# Editing a minibinder against an oomycete histone acetyltransferase

Our target is a histone acetyltransferase from Oomycota, possibly just one domain of it.

Target sequence: MDRDSFVNMDMDASMTGEDGGAGSGAGRGAHEEKFRVYNEALYHAAACQEAQCQAHNGRCHKVKASIDHFVRCYGPRRKVSPIESCDSCSKIWGLLCFHAKTCTTPFGQHCVVSQCDYLREKIARKRERDQAELRQAKERLQTKLEEWPVERRIAQVEADRQHVLQIIAEIQANRAQREQHQQTAMMTMS

Starting minibinder: MRSSFSSSARRRRLISEIKRQLSELANLKQKVYDFFKSAGDDDGFDEFDDGKRSYELIQLRLSVNEDILKDLLKQLEEELERE

Folding the sequences together gives this model.
Amino acid sequence: MDRDSFVNMDMDASMTGEDGGAGSGAGRGAHEEKFRVYNEALYHAAACQEAQCQAHNGRCHKVKASIDHFVRCYGPRRKVSPIESCDSCSKIWGLLCFHAKTCTTPFGQHCVVSQCDYLREKIARKRERDQAELRQAKERLQTKLEEWPVERRIAQVEADRQHVLQIIAEIQANRAQREQHQQTAMMTMS
Amino acid sequence: MRSSFSSSARRRRLISEIKRQLSELANLKQKVYDFFKSAGDDDGFDEFDDGKRSYELIQLRLSVNEDILKDLLKQLEEELERE
């Protein structure tokens, strides 16, 4: 199994990163199409026992080799995220997360794709937490404002608007910092 | 301590301020949408992307603030008509 089997996949999805929107280069539609193409190979590879299978333009063989690498490389290092362990593990993890997000296997049934059952459960729990946080944020904001005089409510709405502008500026600054780090890492590889 | 005229003038000033803020909120909601759409976050949920969650929370906050201002505007305009 060779890590280079994933080098040509333009996957940048991450479960744990502070990556933000990385949508440079090929654009979003091209990234998603590559994931869809490899996801079809995942389904085939799950049932395929042929060691050098050339199905899906060789993607079956590449995916099986990448999953085998992931089990051997990530398994002993379960203390850290796959994203932090090695580049090949990060890429296959991104593909597996994409699959689990789009998997149509009914709830409670086993999916043949590696890690899918676990990831579908983890995704569902994250979605429940995020929705609960959104509901709580809405309730707190409404309750807080209803306790205040009219003038204070108006002033708070203006302050919230300014805070949103600050959040956008901070996201932009973080993206610029990440791009600089990425450039520095590329330069130091040489 | 304030006359009826002074109280009416205060309500008119608040109504004007609310209308200004509603216009600015509408513009900001569009700016937020454009900002996150240009970053490529609009077409799909990456359930693990903190940028998507930030967008939803920001839009929720702006929408609640908009509703609050619209309700206050209606109340103030009704009070002014009764004077």
């Amino acid at each position: 199994m060779d890590r280079d089997s994933f080098v040509n996949m333009d996957m940048d999805a991450s479960m744990t990163g502070e990556d933000g929107g990385a949508g440079s280069g090929a654009g979003r539609g091209a990234h998603e199409e590559k994931f869809r193409v490899y996801n079809e190979a995942l389904y085939h590879a799950a049932a395929c026992q042929e060691a050098q299978c050339q199905a899906h333009n060789g993607r079956c063989h590449k995916v099986k080799a990448s999953i085998d690498h992931f089990v051997r490389c990530y398994g002993p290092r379960r203390k850290v995220s796959p994203i932090e362990s090695c580049d090949s593990c990060s890429k296959i993890w991104g593909l597996l997360c994409f699959h689990a997000k789009t998997c149509t296997t009914p709830f409670g049934q086993h999916c043949v794709v590696s890690q899918c059952d676990y990831l579908r459960e983890k995704i569902a729990r994250k979605r429940e937490r995020d929705q609960a946080e959104l509901r709580q944020a809405k309730e707190r904001l409404q309750t807080k404002l209803e306790e205040w005089p009219v003038e204070r409510r108006i002033a708070q709405v203006e302050a919230d608007r300014q805070h949103v502008l600050q959040i956008i500026a901070e996201i932009q600054a973080n993206r610029a910092q990440r791009e600089q780090h990425q450039q520095t890492a590329m330069m130091t590889m040489s | 301590m304030r006359s009826s005229f002074s109280s009416s003038a205060r309500r008119r000033r608040l109504i004007s301020e609310i209308k200004r803020q509603l216009s600015e909120l509408a513009n900001l909601k569009q700016k937020v949408y454009d900002f996150f759409k240009s970053a490529g976050d609009d077409d799909g949920f990456d359930e693990f992307d903190d940028g998507k969650r930030s967008y939803e929370l920001i839009q929720l906050r702006l929408s609640v603030n908009e509703d609050i201002l619209k309700d206050l505007l209606k109340q103030l305009e009704e009070e002014l008509e009764r004077e």

Every structure and binding effect we discuss is a prediction, not a measurement.

## Round 1: Leu72Ala

Leu72Ala gives us a better predicted binder and becomes the working design. In the binder's second helix, leucine touches the target's Val150 and Arg153, while alanine keeps only Val150. The binder shifts, bringing Glu17 against the target's Ile154, Leu25 against Val157, and Arg61 into a salt bridge with Asp160. A smaller side chain may let the helices settle more favorably.

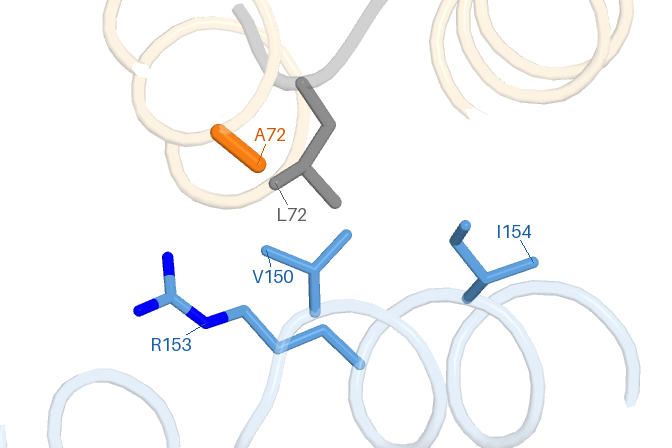
Leu72Ala, old side chain gray and new orange, with the target's Val150, Arg153 and Ile154 in blue. In every panel, a dashed line is a polar contact in that particular model; the discussion ignores those that don't recur across predictions.

## Round 2: Glu17Trp

With Glu17Trp, we get a far poorer predicted binder, and we discard it. This first-helix glutamate rests against the target's Ile154. The variant has no reliable placement, so we can only suspect that tryptophan is too bulky here.

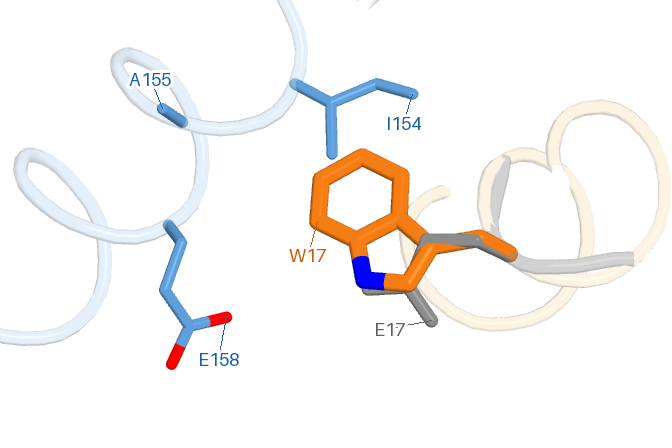
Glu17Trp, overlaid on the earlier pose, beside the target's Ile154, Ala155 and Glu158.

## Round 3: Leu76Tyr

Leu76Tyr leaves predicted binding essentially unchanged, so leucine stays. Late in the second helix, it only grazes the target's Val150. Tyrosine makes fuller contact, but the binder's Arg20 loses its salt bridge to Glu158 and its Leu69 leaves Ile154, perhaps cancelling the gain.

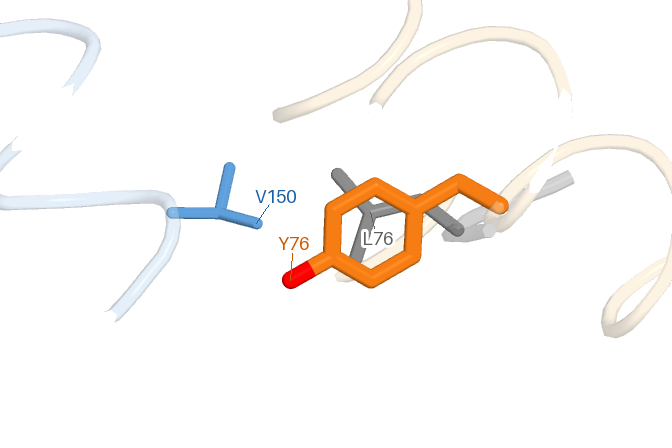
Leu76Tyr beside the target's Val150.

## Round 4: Leu62Met

Leu62Met is neither a better nor a poorer predicted binder, and we pass it over. This second-helix leucine brushes the target's Val164, and methionine finds no stable partner. Elsewhere, the binder's Lys31 gains Leu165, while its Gln21 and Leu25 lose packing against Glu158 and Val157, respectively.

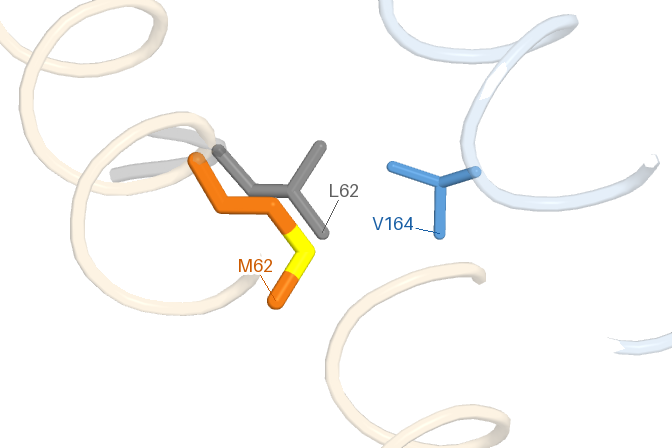
Leu62Met near the target's Val164.

## Round 5: Glu47Lys/Arg53Phe/Asn65His/Leu69Phe

Together, Glu47Lys/Arg53Phe/Asn65His/Leu69Phe make a better predicted binder, our new working design. In the binder's loop, position 47 gives up the target's Lys101 and Ile123. In the second helix, Phe53 trades arginine's salt bridges with Asp130 and Glu133 for packing against those residues and Leu134.

Further along, His65 keeps asparagine's hydrogen bond to the target's Asp160 and its contact with Val157, and adds Leu145 and Gln156. Phe69 retains Ile154 and Val157 and adds Arg153. The pose moves, and the binder's Gln21 gains a hydrogen bond to Arg161. Flat rings may cover these helices more fully, but we cannot credit any single edit.

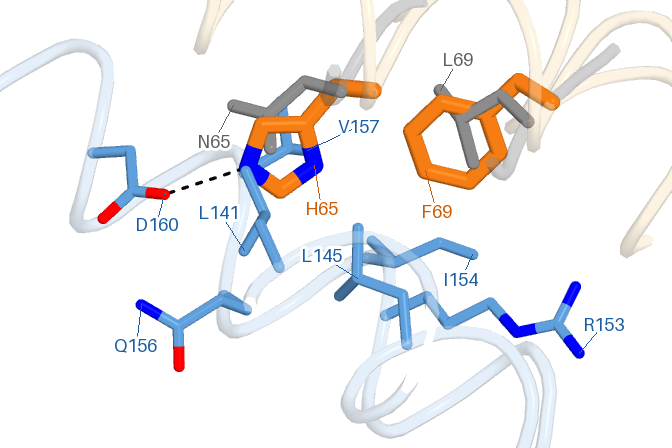
Asn65His and Leu69Phe among the target's Leu145, Arg153, Ile154, Gln156, Val157 and Asp160.

## Round 6: Gly44Phe/Val64Met

Gly44Phe/Val64Met yields a poorer predicted binder and is dropped. Neither residue at loop position 44 holds onto the target, and in the second helix methionine touches the same Lys138, Leu141 and Gln142 as valine. However, the binder shifts, its Phe53 leaving Asp130 and Glu133 and its Gln21 leaving Val157. Added bulk at either site may disturb the fit.

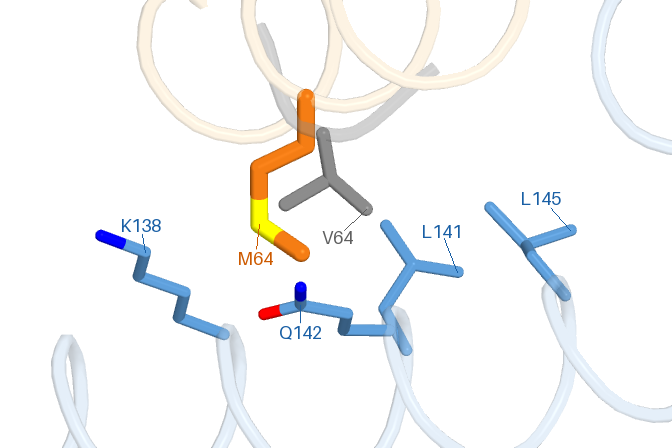
Val64Met with the target's Lys138, Leu141, Gln142 and Leu145.

## Round 7: Leu25Val/Phe45Leu

After Leu25Val/Phe45Leu, predicted binding is about level, and we keep neither edit. The shorter Val25 in the first helix still reaches the target's Arg161 but not Val157, and loop position 45 lets go of Cys97. The binder's Arg20 also loses its salt bridge to Glu158, so these contacts appear dispensable.

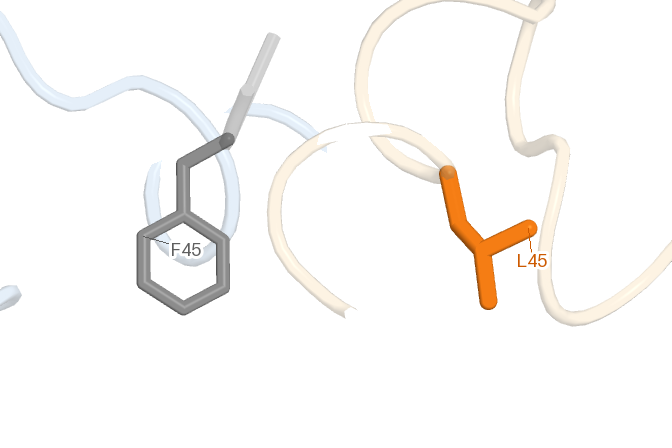
Phe45Leu, with the old binder overlaid on the new pose and no target residue close enough to draw.

## Round 8: Leu14Phe/Ile68Asp

Leu14Phe/Ile68Asp makes a comparable predicted binder and is not retained. In the first helix, phenylalanine covers the target's Val150 and Glu151, as leucine does. In the second, Asp68 keeps Leu145, loses Glu146 and turns packing against Arg153 into a salt bridge. That charge pair may offset packing lost here and at the binder's Ile18 and Val64.

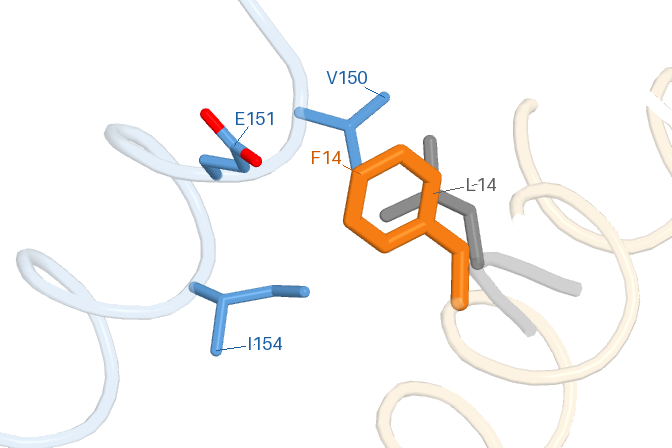
Leu14Phe against the target's Val150, Glu151 and Ile154.

## Round 9: Phe48Tyr

Phe48Tyr makes little difference to predicted binding, so phenylalanine remains. This loop residue skims the target's Leu119 and Lys126, whereas tyrosine, in a shifted pose, skims Glu170 and Asn174. The loop seems loosely anchored in this design.

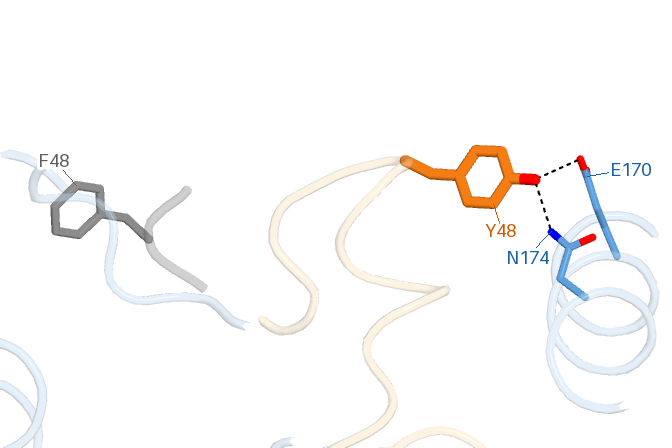
Phe48Tyr near the target's Glu170 and Asn174, with the old binder overlaid on the new pose.

## Round 10: Ala39Leu/Leu60Ala

Ala39Leu/Leu60Ala produces a similar predicted binder, and we set it aside. At the end of the first helix, Ala39 hardly reaches the target's Arg28 and Arg175, while leucine lies against Ile171 and Arg175. In the second helix, Ala60 retains leucine's partners, Leu134 and Lys138. Bulk added at one site may balance bulk removed at the other.

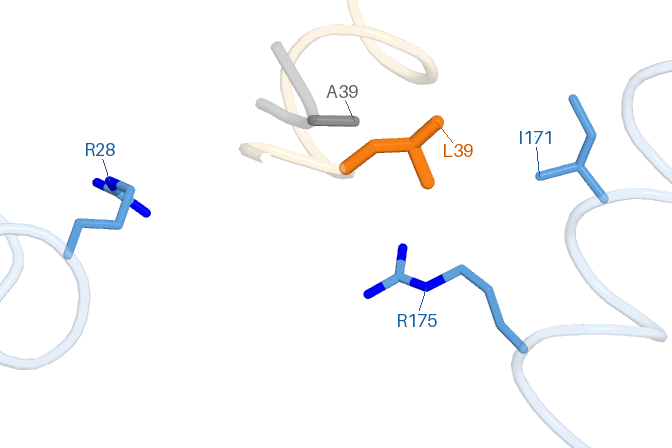
Ala39Leu with the target's Arg28, Ile171 and Arg175.

## Round 11: Glu56Asp/His65Asn

The second-helix pair Glu56Asp/His65Asn is a poorer predicted binder, and we drop it. Position 56 touches the target's Leu134 either way. Asn65 preserves the Asp160 hydrogen bond and Val157 contact but loses Leu145 and Gln156. The binder shifts, rearranging first-helix contacts and breaking its Arg20 salt bridge to Glu158. This suggests that histidine's broader packing matters, although Glu56Asp could share the blame.

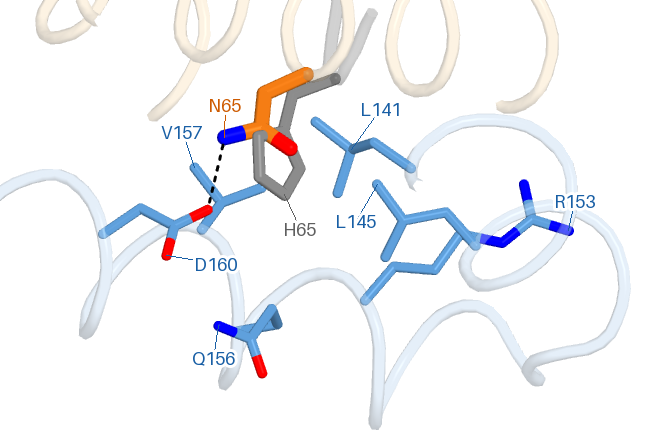
His65Asn among the target's Leu145, Gln156, Val157 and Asp160.

## Round 12: Phe45Glu/Lys52Glu

Predicted binding barely moves with Phe45Glu/Lys52Glu, and the working design stands. Loop position 45 exchanges the target's Cys97 for Ile83. In the second helix, Lys52 sits near the target's like-charged Arg127. Glutamate removes that likely repulsion but finds no lasting partner.

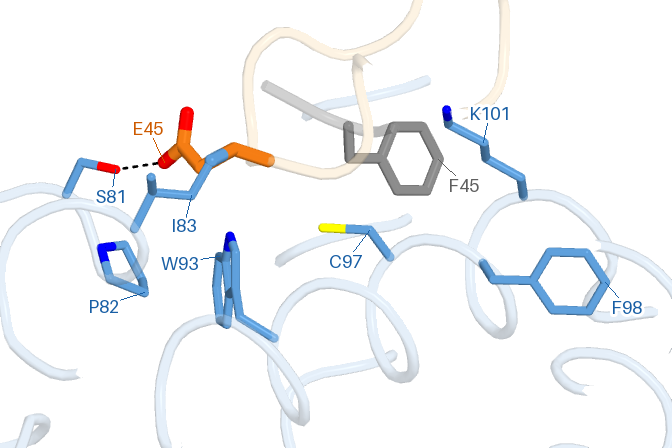
Phe45Glu near the target's Ile83, Trp93, Cys97 and Phe98.

## Round 13: Arg61Ile/Val64Thr

Arg61Ile/Val64Thr is an equivalent predicted binder, so we leave it behind. In the second helix, Ile61 keeps arginine's contact with the target's Leu141 and adds Asp160. Thr64, shaped much like valine, holds Leu141 and Gln142 but loses Lys138. A positive charge at 61 seems unnecessary here.

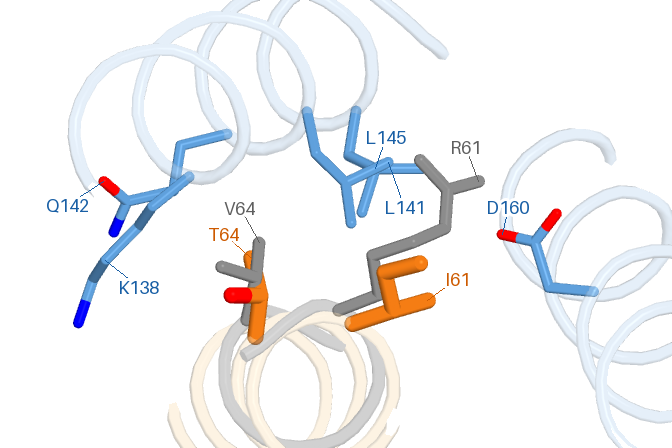
Arg61Ile and Val64Thr facing the target's Lys138, Leu141, Gln142 and Asp160.

## Round 14: Leu14Tyr/Glu24Gln/Leu25Phe/His65Gln

Leu14Tyr/Glu24Gln/Leu25Phe/His65Gln gives a much poorer predicted binder, which we discard. Beforehand, the binder's Leu14 touches the target's Val150 and Glu151, its Glu24 touches Arg161, and its Leu25 touches Val157 and Arg161. Its His65 hydrogen-bonds to Asp160. Afterwards, there is no trustworthy pose to inspect. Crowding along the first helix or losing the histidine ring could be responsible.

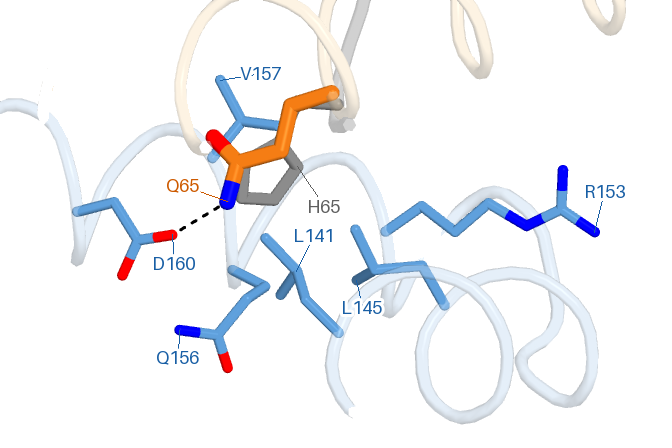
His65Gln with the target's Leu145, Gln156, Val157 and Asp160.

## Round 15: Phe35Val/Gly44Pro

From Phe35Val/Gly44Pro comes a better predicted binder, which we adopt as the working design. In the first helix, Val35 keeps the target's Ile171 and Gln172, releases Ile168 and gains a backbone hydrogen bond to Arg175. As the pose shifts, the binder's Lys31 and Val32 take over Ile168.

In the loop, where glycine has no steady partner, Pro44 nestles against the target's Phe35 and Phe98. The binder's Asp46 also gains a backbone hydrogen bond to Lys101. Proline may steady the loop while valine lets the helix reseat, but their contributions cannot be separated.

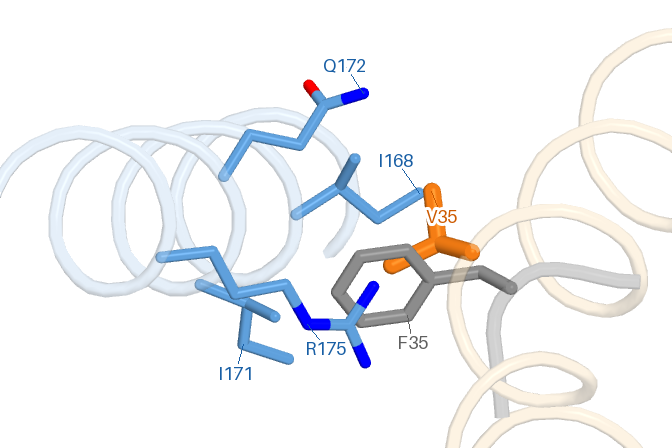
Phe35Val beside the target's Ile168, Ile171, Gln172 and Arg175.

## Round 16: Ile18Ser/Leu28Tyr/Phe45Leu/Glu56Met

With Ile18Ser/Leu28Tyr/Phe45Leu/Glu56Met, we have a far poorer predicted binder and keep none of it. In the working design, Ile18 meets the target's Val150, and Leu28 lies against Arg161, Val164 and Leu165. The binder's Phe45 touches His31, and its Glu56 touches Leu134. The variant cannot be placed reliably. Since Phe45Leu is tolerated in round 7, the altered hydrophobic face of the first helix is a plausible, unproven cause.

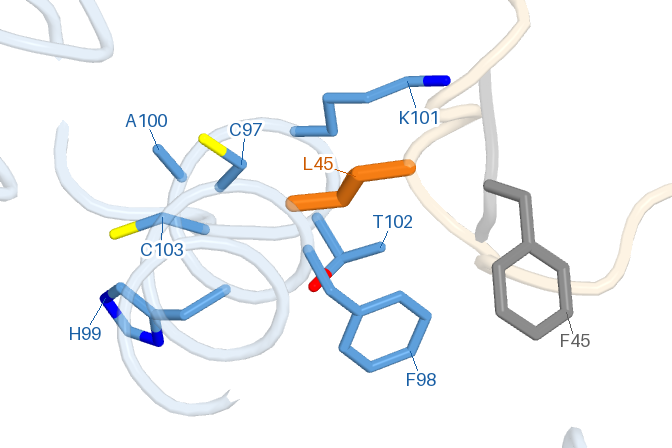
Phe45Leu, overlaid on the earlier pose, near the target's Cys97, Phe98 and Lys101.

## Round 17: Val35Asn

Val35Asn leaves us with much the same predicted binding, so valine stays. Asparagine keeps the backbone hydrogen bond to the target's Arg175, adds hydrogen bonds to Gln172 and Arg175, and touches Ile168 instead of Ile171. The binder's Val32 loses Ile168. Polar contacts apparently can stand in for packing here.

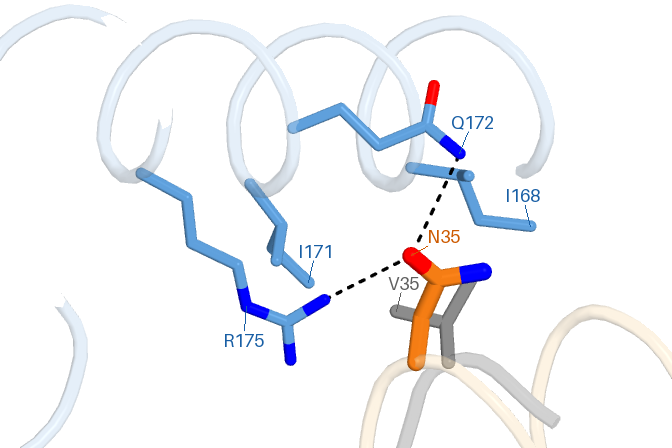
Val35Asn with the target's Ile168, Ile171, Gln172 and Arg175.

## The final design

The best design carries Phe35Val/Gly44Pro/Glu47Lys/Arg53Phe/Asn65His/Leu69Phe/Leu72Ala. It is a far better predicted binder than the start, with a confidently modelled interface.

Final sequence: MRSSFSSSARRRRLISEIKRQLSELANLKQKVYDVFKSAGDDDPFDKFDDGKFSYELIQLRLSVHEDIFKDALKQLEEELERE

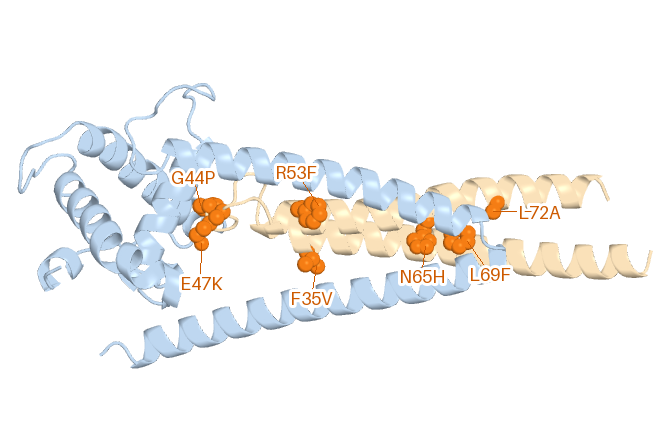
The whole final complex, target pale blue and binder pale orange, with side chains that differ from the start as orange spheres.

## What this target wants

The predictions favor a largely hydrophobic first helix along the target's stretch from Val150 to Arg175. The binder's Leu14 and Ile18 cover Val150, its Leu28 meets Val164 and Leu165, and its Gln21 hydrogen-bonds to Glu158 and Arg161. At binder position 35, a compact side chain works, whether valine or asparagine.

On the second helix, they favor rings, though these come as a group: Phe53 by the target's Leu134, His65 combining packing with a hydrogen bond to Asp160, and Phe69 over Arg153, Ile154 and Val157. Binder position 64 accepts a small branched residue facing Leu141, and alanine beats leucine at 72, the one gain traced to a single edit. In the loop, the favored design sets Pro44 against the target's Phe35 and Phe98.

The predictions argue against tryptophan at binder position 17. Less certainly, they discourage replacing His65, combining bulkier residues at 44 and 64, or changing several first-helix contacts at once. Extra contact at the edges, as at 76, brings no predicted gain by itself.